The target is the cyanophage baseplate Pam3 plug gp18 domain-containing protein from Formicincola oecophyllae.

Target sequence: MITIYFEPSQYTAPPFQFSCALAEDNMTVSITWNAAAGRWYFRLQDGSFETLLYRPLIASPVDYDFNLVAGLSASSIVFREATQMFEITP

Starting minibinder sequence: SLYNQNFDSLVLMYDAASSANEFVDEAMKKYGKYLSKKERKEFKKELRKVYRKGKKLAYEEMSISEAARLMEAEHESELKLSKILKLIAKRLNQ

Structure prediction before any mutation:
């Protein structure tokens, strides 16, 4: 399991971005502020930088894994509210 | 890429629209001419689903189990739309 810290802030400047190796490809995650919705969004791009997902960043509570890539990848990506960390299981 | 440009254009329309019908109408104005009758029907259906589910997920309070169910349904529609957007990008290059 790989962990990456992200503190969500309405005023965090340019998109927070990291790459990670998932089962299907090396992926790029971008967290961007969506002004219309007033919240952070999760964007997943494949190795060719084609966008696969664009959805609200939904935080997982301590007792439930809300997998942000469910149905697309055999791997998992969870954003843990309590620790403000992405938990990536390749 | 042309696909990413089209994806981001749809995101702008999605953000600006005040209803599912408005979102669908704007997307069809720009992209409808690149699609067959059957493809247009599916495009409209999945655009409407993504709008309604995505806005609900973004704006409404709900339990984590309801959010998970809604996100799975919204994701299914995003995958179908992604395939259609790749087709549009291919036809724009012709």
């Amino acid at each position: 399991m790989i962990t990456i810290y992200f503190e969500p802030s309405q005023y965090t400047a340019p998109p927070f971005q990291f790459s990670c190796a998932l089962a299907e490809d090396n992926m790029t995650v971008s967290i961007t502020w969506n002004a219309a919705a007033g919240r952070w969004y999760f964007r997943l791009q494949d190795g060719s930088f084609e966008t696969l997902l664009y959805r609200p960043l939904i935080a997982s509570p301590v007792d439930y894994d809300f997998n942000l890539v469910a149905g697309l990848s055999a791997s998992s990506i969870v954003f843990r509210e309590a620790t403000q960390m992405f938990e990536i299981t390749p | 890429s042309l696909y990413n440009q089209n994806f981001d254009s749809l995101v702008l329309m999605y953000d600006a629209a005040s209803s599912a019908n408005e979102f669908v109408d704007e997307a069809m104005k720009k992209y409808g001419k690149y699609l067959s009758k059957k493809e247009r029907k599916e495009f409209k259906k999945e655009l409407r689903k993504v709008y309604r589910k995505g806005k609900k997920l973004a704006y409404e309070e709900m339990s984590i189990s309801e959010a998970a169910r809604l996100m799975e349904a919204e994701h299914e529609s995003e995958l179908k739309l992604s395939k259609i957007l790749k087709l549009i990008a291919k036809r724009l290059n012709q």

All structures and binding outcomes described here are computed rather than measured.

With F7K in the binder, predicted binding goes down relative to the starting design, which remains the incumbent, or best design so far. Phe7, in helix 1, lies against the target's Thr51 and Tyr54, whereas the lysine variant cannot be placed reliably on the target. A charged, flexible side chain is probably a poor cover for this partly aromatic surface.

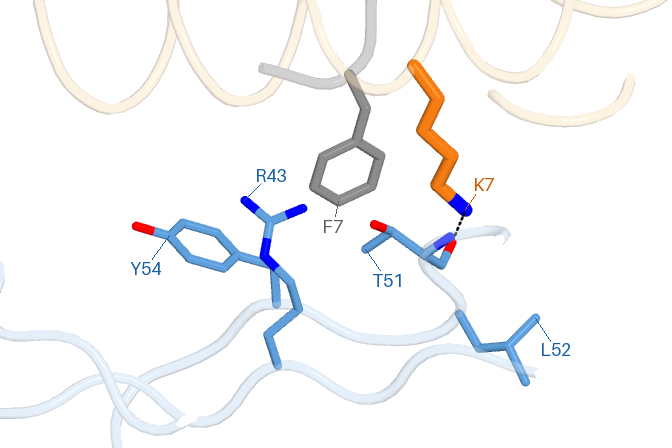
Close-up of F7K near the target's Arg43, Thr51, Leu52 and Tyr54, with the old side chain in gray, the new one in orange and target residues in blue. Here and below, any dashes link polar atoms that lie close in one sampled model; the text follows the consensus of the predictions, so the two can differ.

A68M likely disfavors complex formation and is not retained. The binder's Ala68, in helix 4, rests against Phe66 in a target loop. Methionine may be too long for that space, although the modelled complex is too uncertain to show a clash.

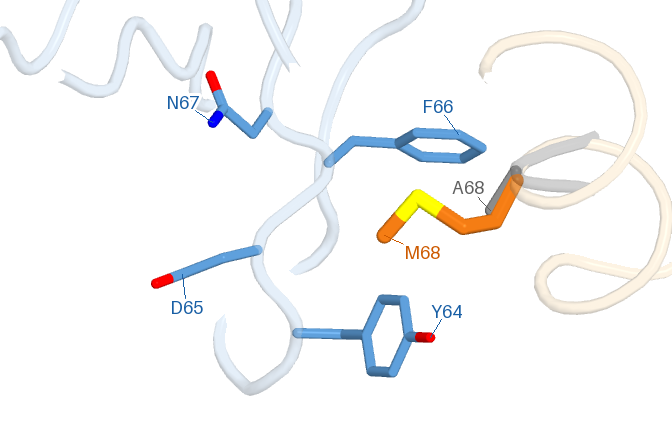
Close-up of A68M with the target's Tyr64, Asp65, Phe66 and Asn67.

The N4S variant loses predicted affinity and is set aside. Asn4, in helix 1, hydrogen-bonds to the target backbone at Phe49 and Thr51 and to the Thr51 side chain. No dependable binding mode emerges with serine, whose short hydroxyl side chain presumably cannot span the loop as the amide does.

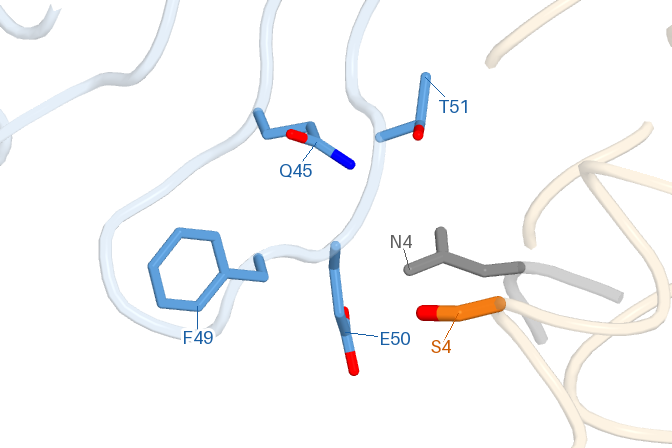
Close-up of N4S with the target's Gln45, Phe49, Glu50 and Thr51.

If F7N/A58L/E78L is introduced, predicted binding stays about level, and the incumbent stands. The binder's Asn7 only grazes the target's Thr51 and Tyr54. Leu58, in helix 3, keeps alanine's backbone hydrogen bond to target Arg39 and adds packing against Arg39 and Pro56. Leu78, in helix 4, trades glutamate's bond to the target's Tyr54 backbone for contact with Leu53 and Arg55. Gains may offset losses here, and Phe7 is evidently replaceable in at least this setting.

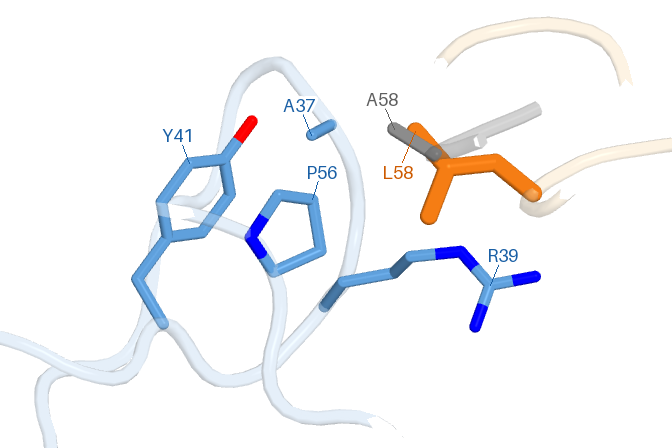
Close-up of A58L with the target's Ala37, Arg39, Tyr41 and Pro56.

E78I likely leaves complex formation essentially unaffected and is not carried forward. The binder's Ile78 gives up the hydrogen bond to the target's Tyr54 backbone and merely brushes Leu52 and Arg55. That bond therefore seems to contribute little in the starting design.

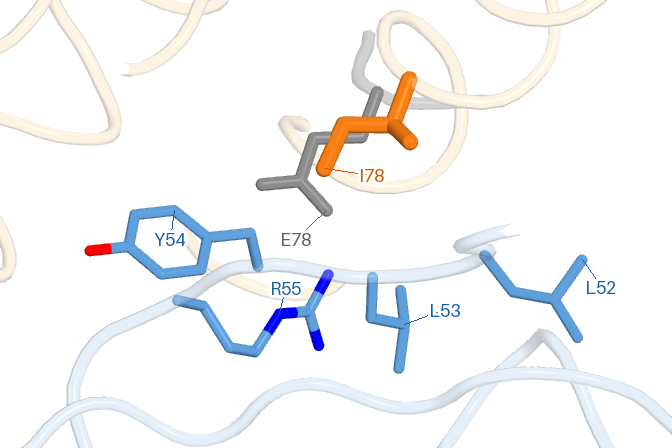
Close-up of E78I with the target's Leu52, Leu53, Tyr54 and Arg55.

The H75S variant gains a great deal of predicted affinity and becomes the incumbent. His75, in helix 4, sits among the target's Leu53, Arg55, Gly71 and Leu72. Serine preserves the hydrogen bond to Arg55 and the contact with Gly71, and adds a bond to the Ala70 backbone. The binder's Glu78 and Leu79 now reach the target's Leu53 and Leu72, respectively. Removing the bulky ring plausibly lets the helix settle closer, while the hydroxyl satisfies the polar groups beneath it.

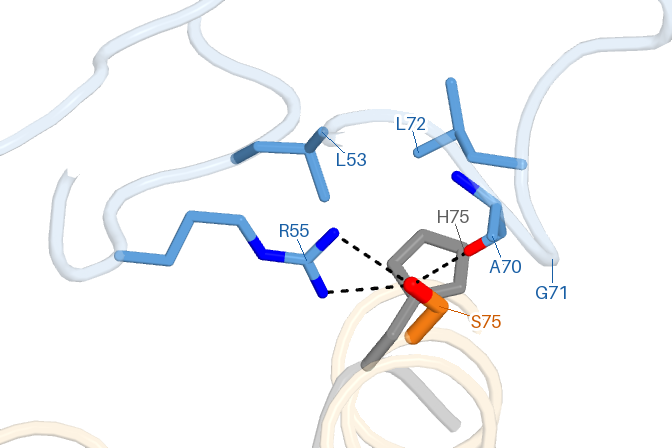
Close-up of H75S with the target's Leu53, Arg55, Ala70, Gly71 and Leu72.

With A67M, predicted binding falls sharply, so the H75S design is kept. Ala67, in helix 4, touches the target's Phe66, but the variant docks differently and Met67 finds no lasting partner. The contacts do not reveal what prompts this shift.

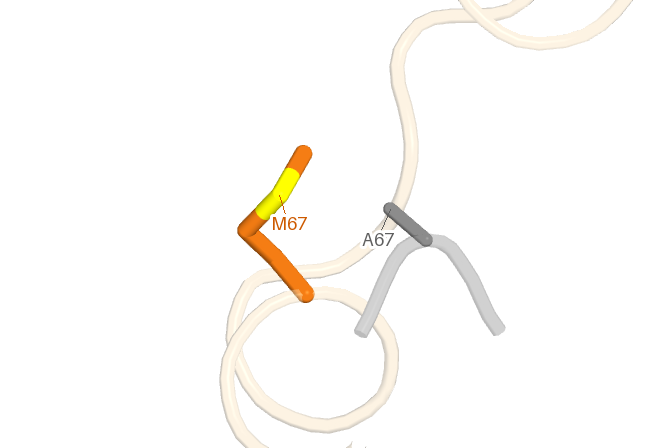
Close-up of A67M, with the earlier binder superposed on the new pose and no target residue near enough to draw.

S18D/A67M/E78Q likely favors complex formation, and all three mutations pass into the new incumbent. The binder's Met67 now lies against the target's Ile58 and Phe66, a suitable nonpolar setting. Gln78 retains the contact with target Leu53 and restores the bond to the Tyr54 backbone. Position 18, in a binder loop, stays clear of the target before and after. No single mutation can be credited, and since A67M alone is unfavorable, its effect appears to depend on its companions.

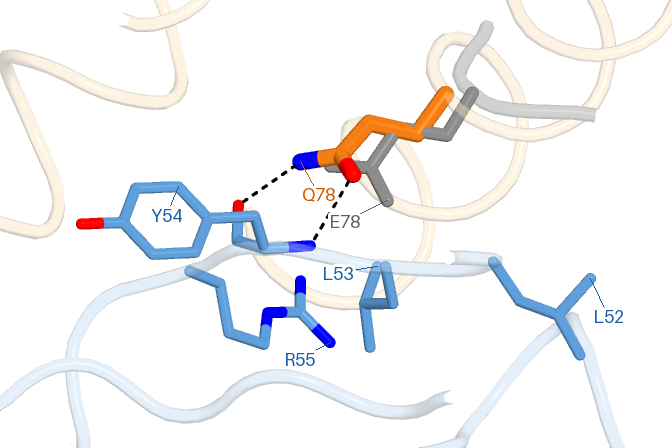
Close-up of E78Q with the target's Leu52, Leu53, Tyr54 and Arg55.

The N4A/L57W/A58S variant loses much of its predicted affinity and is dropped. The binder's Ala4 touches target Glu50 but cannot make asparagine's bonds to the Phe49 and Thr51 backbone. In helix 3, Trp57 adds contact with target Pro56, while Ser58 loses alanine's hold on Arg39 and Pro56. The binder's Asp15 and Tyr59 also lose contacts with the target's Ala36–Ala37 loop. The missing amide is a plausible contributor, given N4S, but is not isolated here.

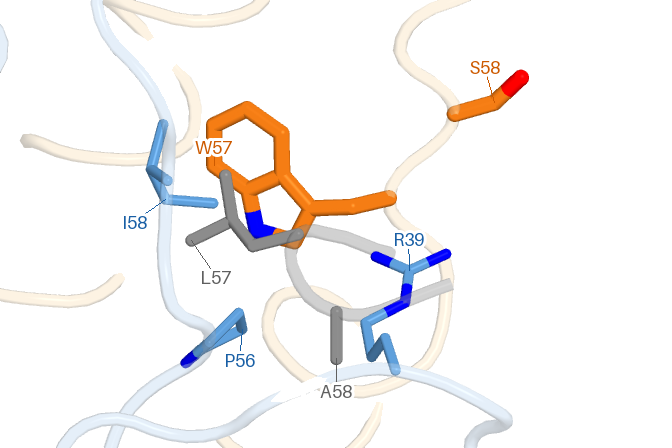
Close-up of L57W/A58S with the target's Arg39, Pro56 and Ile58, the earlier binder superposed on the new pose.

If Y3K/A58S/E74Y is made, predicted binding drops steeply, leaving the incumbent in place. In helix 1, Lys3 forms a salt bridge with target Glu50 but lacks tyrosine's bond to the Thr51 backbone, and the binder's Lys86 loses its own bridge to Glu50. Ser58 gains a hydrogen bond to target Tyr41. In helix 4, Tyr74 exchanges glutamate's salt bridge with target Arg55 for packing along Tyr54, Arg55 and Pro56 and a bond to the Tyr54 backbone. The new contacts apparently do not make up for those displaced.

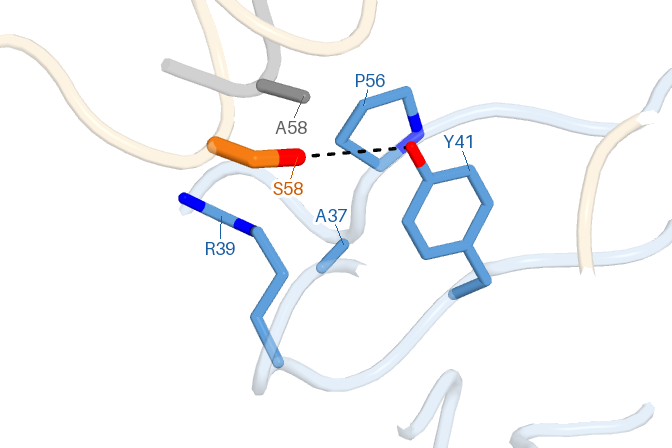
Close-up of A58S with the target's Ala37, Arg39, Tyr41 and Pro56.

Y3W likely disfavors complex formation strongly and is rejected. The binder's Trp3 still lies against target Glu50 and even hydrogen-bonds to it, but the bond to the Thr51 backbone disappears. This suggests that the placement of tyrosine's hydroxyl matters more than aromatic surface alone.

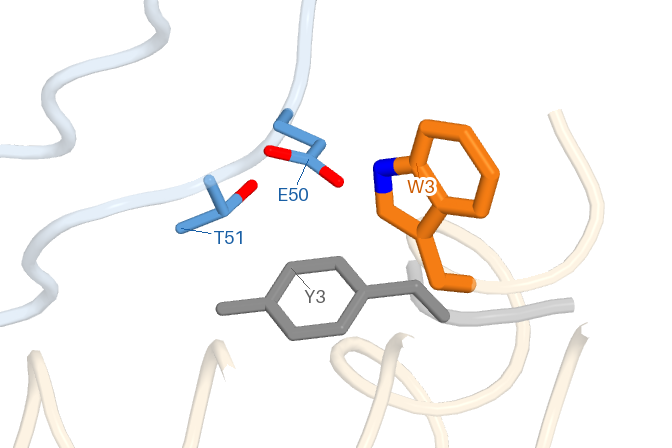
Close-up of Y3W with the target's Glu50 and Thr51.

The F7Q/D8E/S75A variant loses predicted affinity by a wide margin and is not adopted. In helix 1, Gln7 reaches target Thr51 but no longer Tyr54, while Glu8 preserves aspartate's salt bridge with Arg43. The binder's Ala75 cannot reproduce serine's bonds to target Arg55 and the Ala70 backbone, and its Asn4 loses the bond to the Thr51 backbone. Small size alone may be insufficient at position 75, though the mutations cannot be separated.

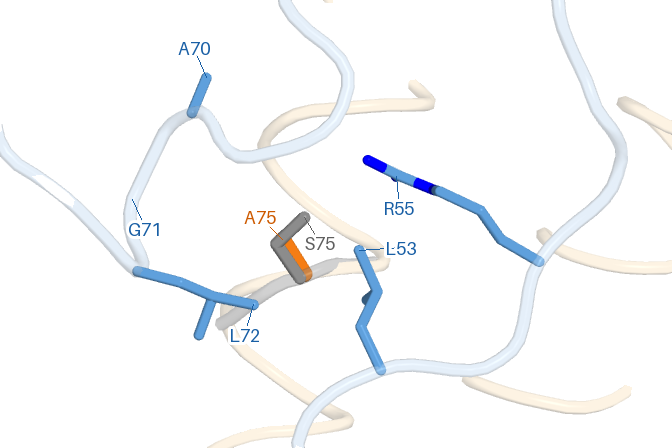
Close-up of S75A with the target's Leu53, Arg55, Ala70, Gly71 and Leu72.

With E74D, predicted binding goes up, and this variant takes over as incumbent. The binder's Asp74 keeps the salt bridge with target Arg55 on a shorter side chain. Elsewhere, binder Leu57 regains contact with target Pro56, and binder Met71 stops packing against Arg55. A less flexible acid may hold the arginine at a smaller entropic cost, but these modest contact changes do not establish the cause.

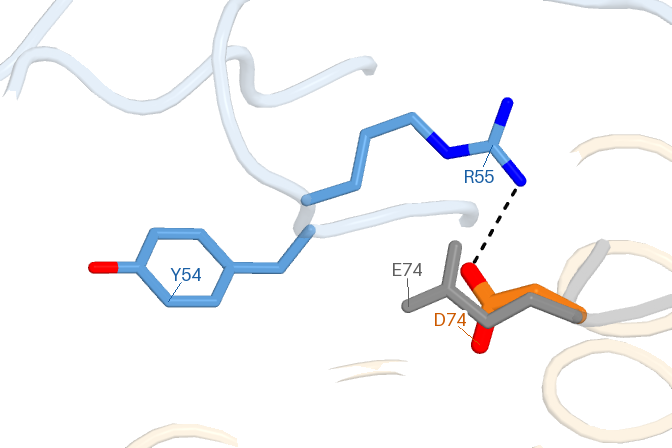
Close-up of E74D with the target's Tyr54 and Arg55.

D15S likely weighs heavily against complex formation, and the incumbent is unchanged. Asp15, in helix 1, hydrogen-bonds to the target's Asn34 and touches Ala36. The variant binds in another arrangement, with Ser15 beside the target's Tyr64 and Phe66. Aspartate's reach and charge may help to fix the original orientation.

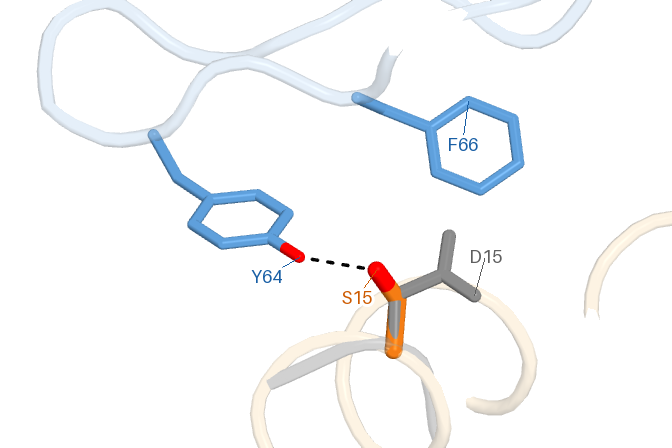
Close-up of D15S with the target's Tyr64 and Phe66, the earlier binder superposed on the new pose.

The L57G/I64L/E72N variant suffers a large loss of predicted affinity and is discarded. In the incumbent, Leu57 meets target Pro56, while Ile64 and Glu72 of helix 4 meet the target's Tyr64–Phe66 region and Ala70, respectively. The binder reorients, and none of the replacements stays in contact. Glycine removes nonpolar surface and may destabilize helix 3, although its share of the loss is unknown.

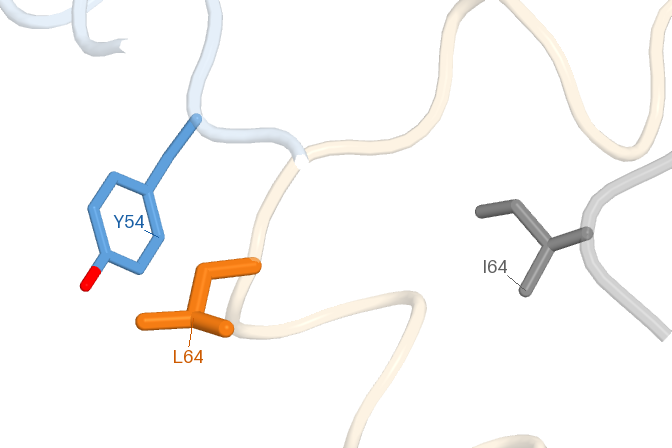
Close-up of I64L with the target's Tyr54, the earlier binder superposed on the new pose.

If D74N is introduced, predicted binding declines severely, so Asp74 is retained. The salt bridge to target Arg55 is lost, and the binder adopts a different position with Asn74 out of contact. Because asparagine is close to aspartate in size and shape, the result points to negative charge as the important property.

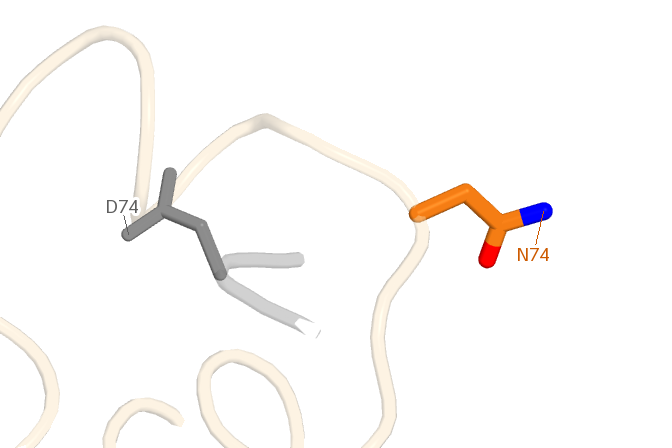
Close-up of D74N, with the earlier binder superposed on the new pose and no target residue near enough to draw.

Y3R/Y59I/S75D likely disfavors complex formation markedly and is not kept. The binding mode changes, and all three binder positions disengage. Lost with them are Tyr3's bond to the target's Thr51 backbone, the hold of Tyr59 in helix 3 on target Ala36 and Ala37, and Ser75's bonds to target Arg55 and Ala70. Each mutation removes a hydroxyl, and any of them could be responsible.

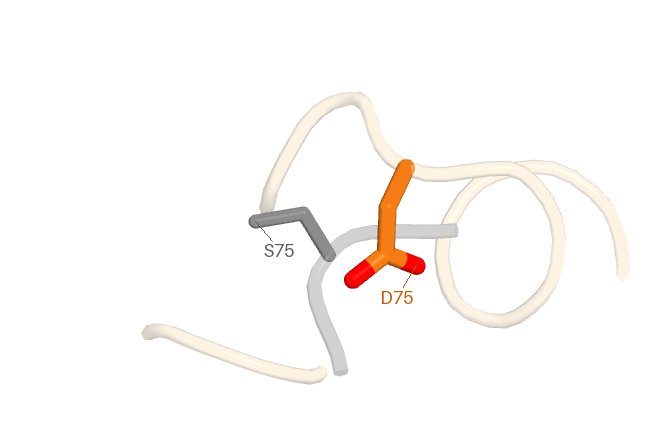
Close-up of S75D, with the earlier binder superposed on the new pose and no target residue near enough to draw.

The L57I/Y59F/I64T variant loses substantial predicted affinity and does not replace the incumbent. It docks differently, giving up the contacts these positions make with the target's Pro56, Ala36, Ala37, Tyr64 and Phe66. The binder's Phe59 lacks the hydroxyl suited to bonding with the Ala36 backbone, and its Thr64 offers less nonpolar surface to the aromatic loop. Either could contribute, as could the lower helix propensity of isoleucine at position 57.

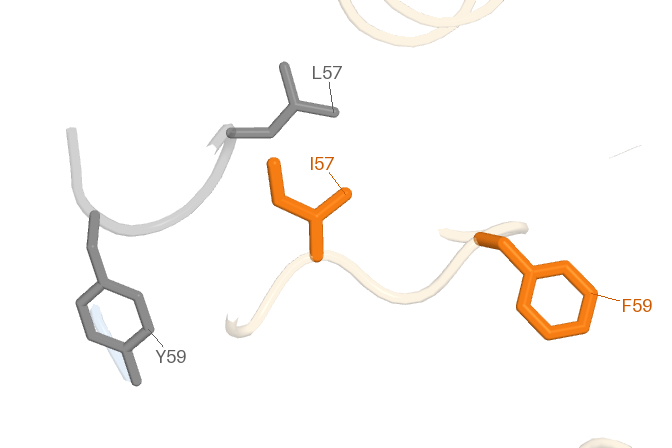
Close-up of L57I/Y59F, with the earlier binder superposed on the new pose and no target residue near enough to draw.

With D15E/E72Y/S75E, predicted binding goes far down, and the incumbent holds. No trustworthy complex is obtained, so the fate of the contacts with the target's Asn34, Arg55 and Ala70–Leu72 loop is unclear. All three side chains grow, and glutamate may crowd the site that favors serine over histidine at binder position 75.

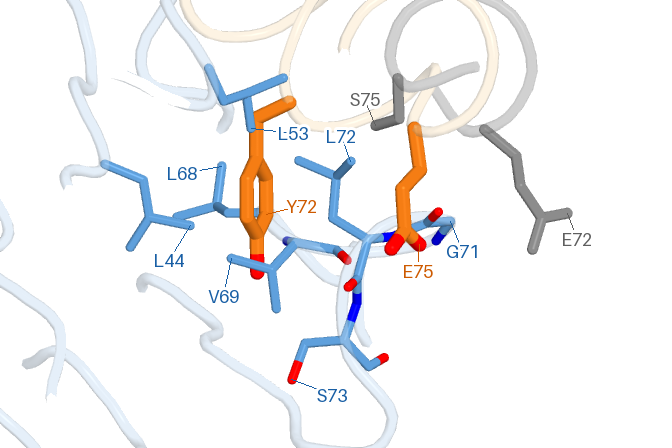
Close-up of E72Y/S75E with target residues including Leu53, Leu68, Gly71 and Leu72, the variant superposed on the earlier design's pose.

The best design overall is S18D/A67M/E74D/H75S/E78Q, which has a confidently modelled interface and is predicted to bind far better than the starting design.

Final sequence: SLYNQNFDSLVLMYDAADSANEFVDEAMKKYGKYLSKKERKEFKKELRKVYRKGKKLAYEEMSISEMARLMEADSESQLKLSKILKLIAKRLNQ

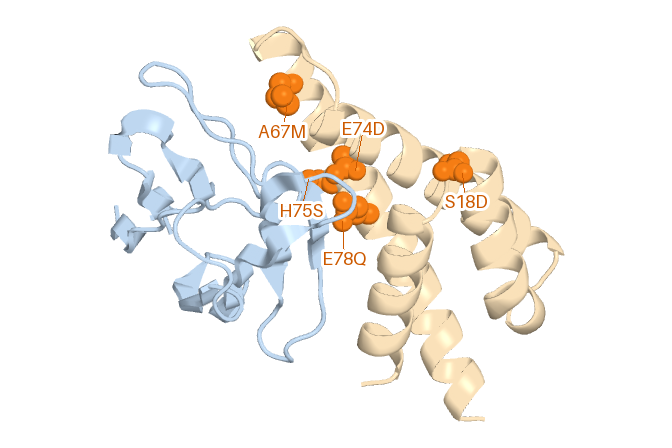
The final complex, with the target in pale blue, the binder in pale orange and side chains that differ from the start as orange spheres.

Against this target, the predictions favor a short acid at binder position 74 and a small hydroxyl side chain at 75, both engaging the target's Arg55, with serine also bonding to the Ala70 backbone. In helix 1, they favor Tyr3 and Asn4 for hydrogen bonds to the target's Phe49–Thr51 loop, and Asp15 opposite Asn34. Phenylalanine suits binder position 7 beside target Tyr54, though it is not indispensable, and alanine suits position 68 beside the target's aromatic loop.

Support is less direct for the binder's Leu57, Tyr59 and Ile64, which are changed only in combinations, and for Met67 and Gln78, which are favored only as a set with Asp18. The salt bridges from binder positions 8 and 86 to the target's Arg43 and Glu50 persist but are not tested in isolation. The predictions argue against neutralizing binder position 74, adding bulk at 68 or 75, shortening 4 or 15, placing lysine at 7, and trading away Tyr3's bond to the target backbone.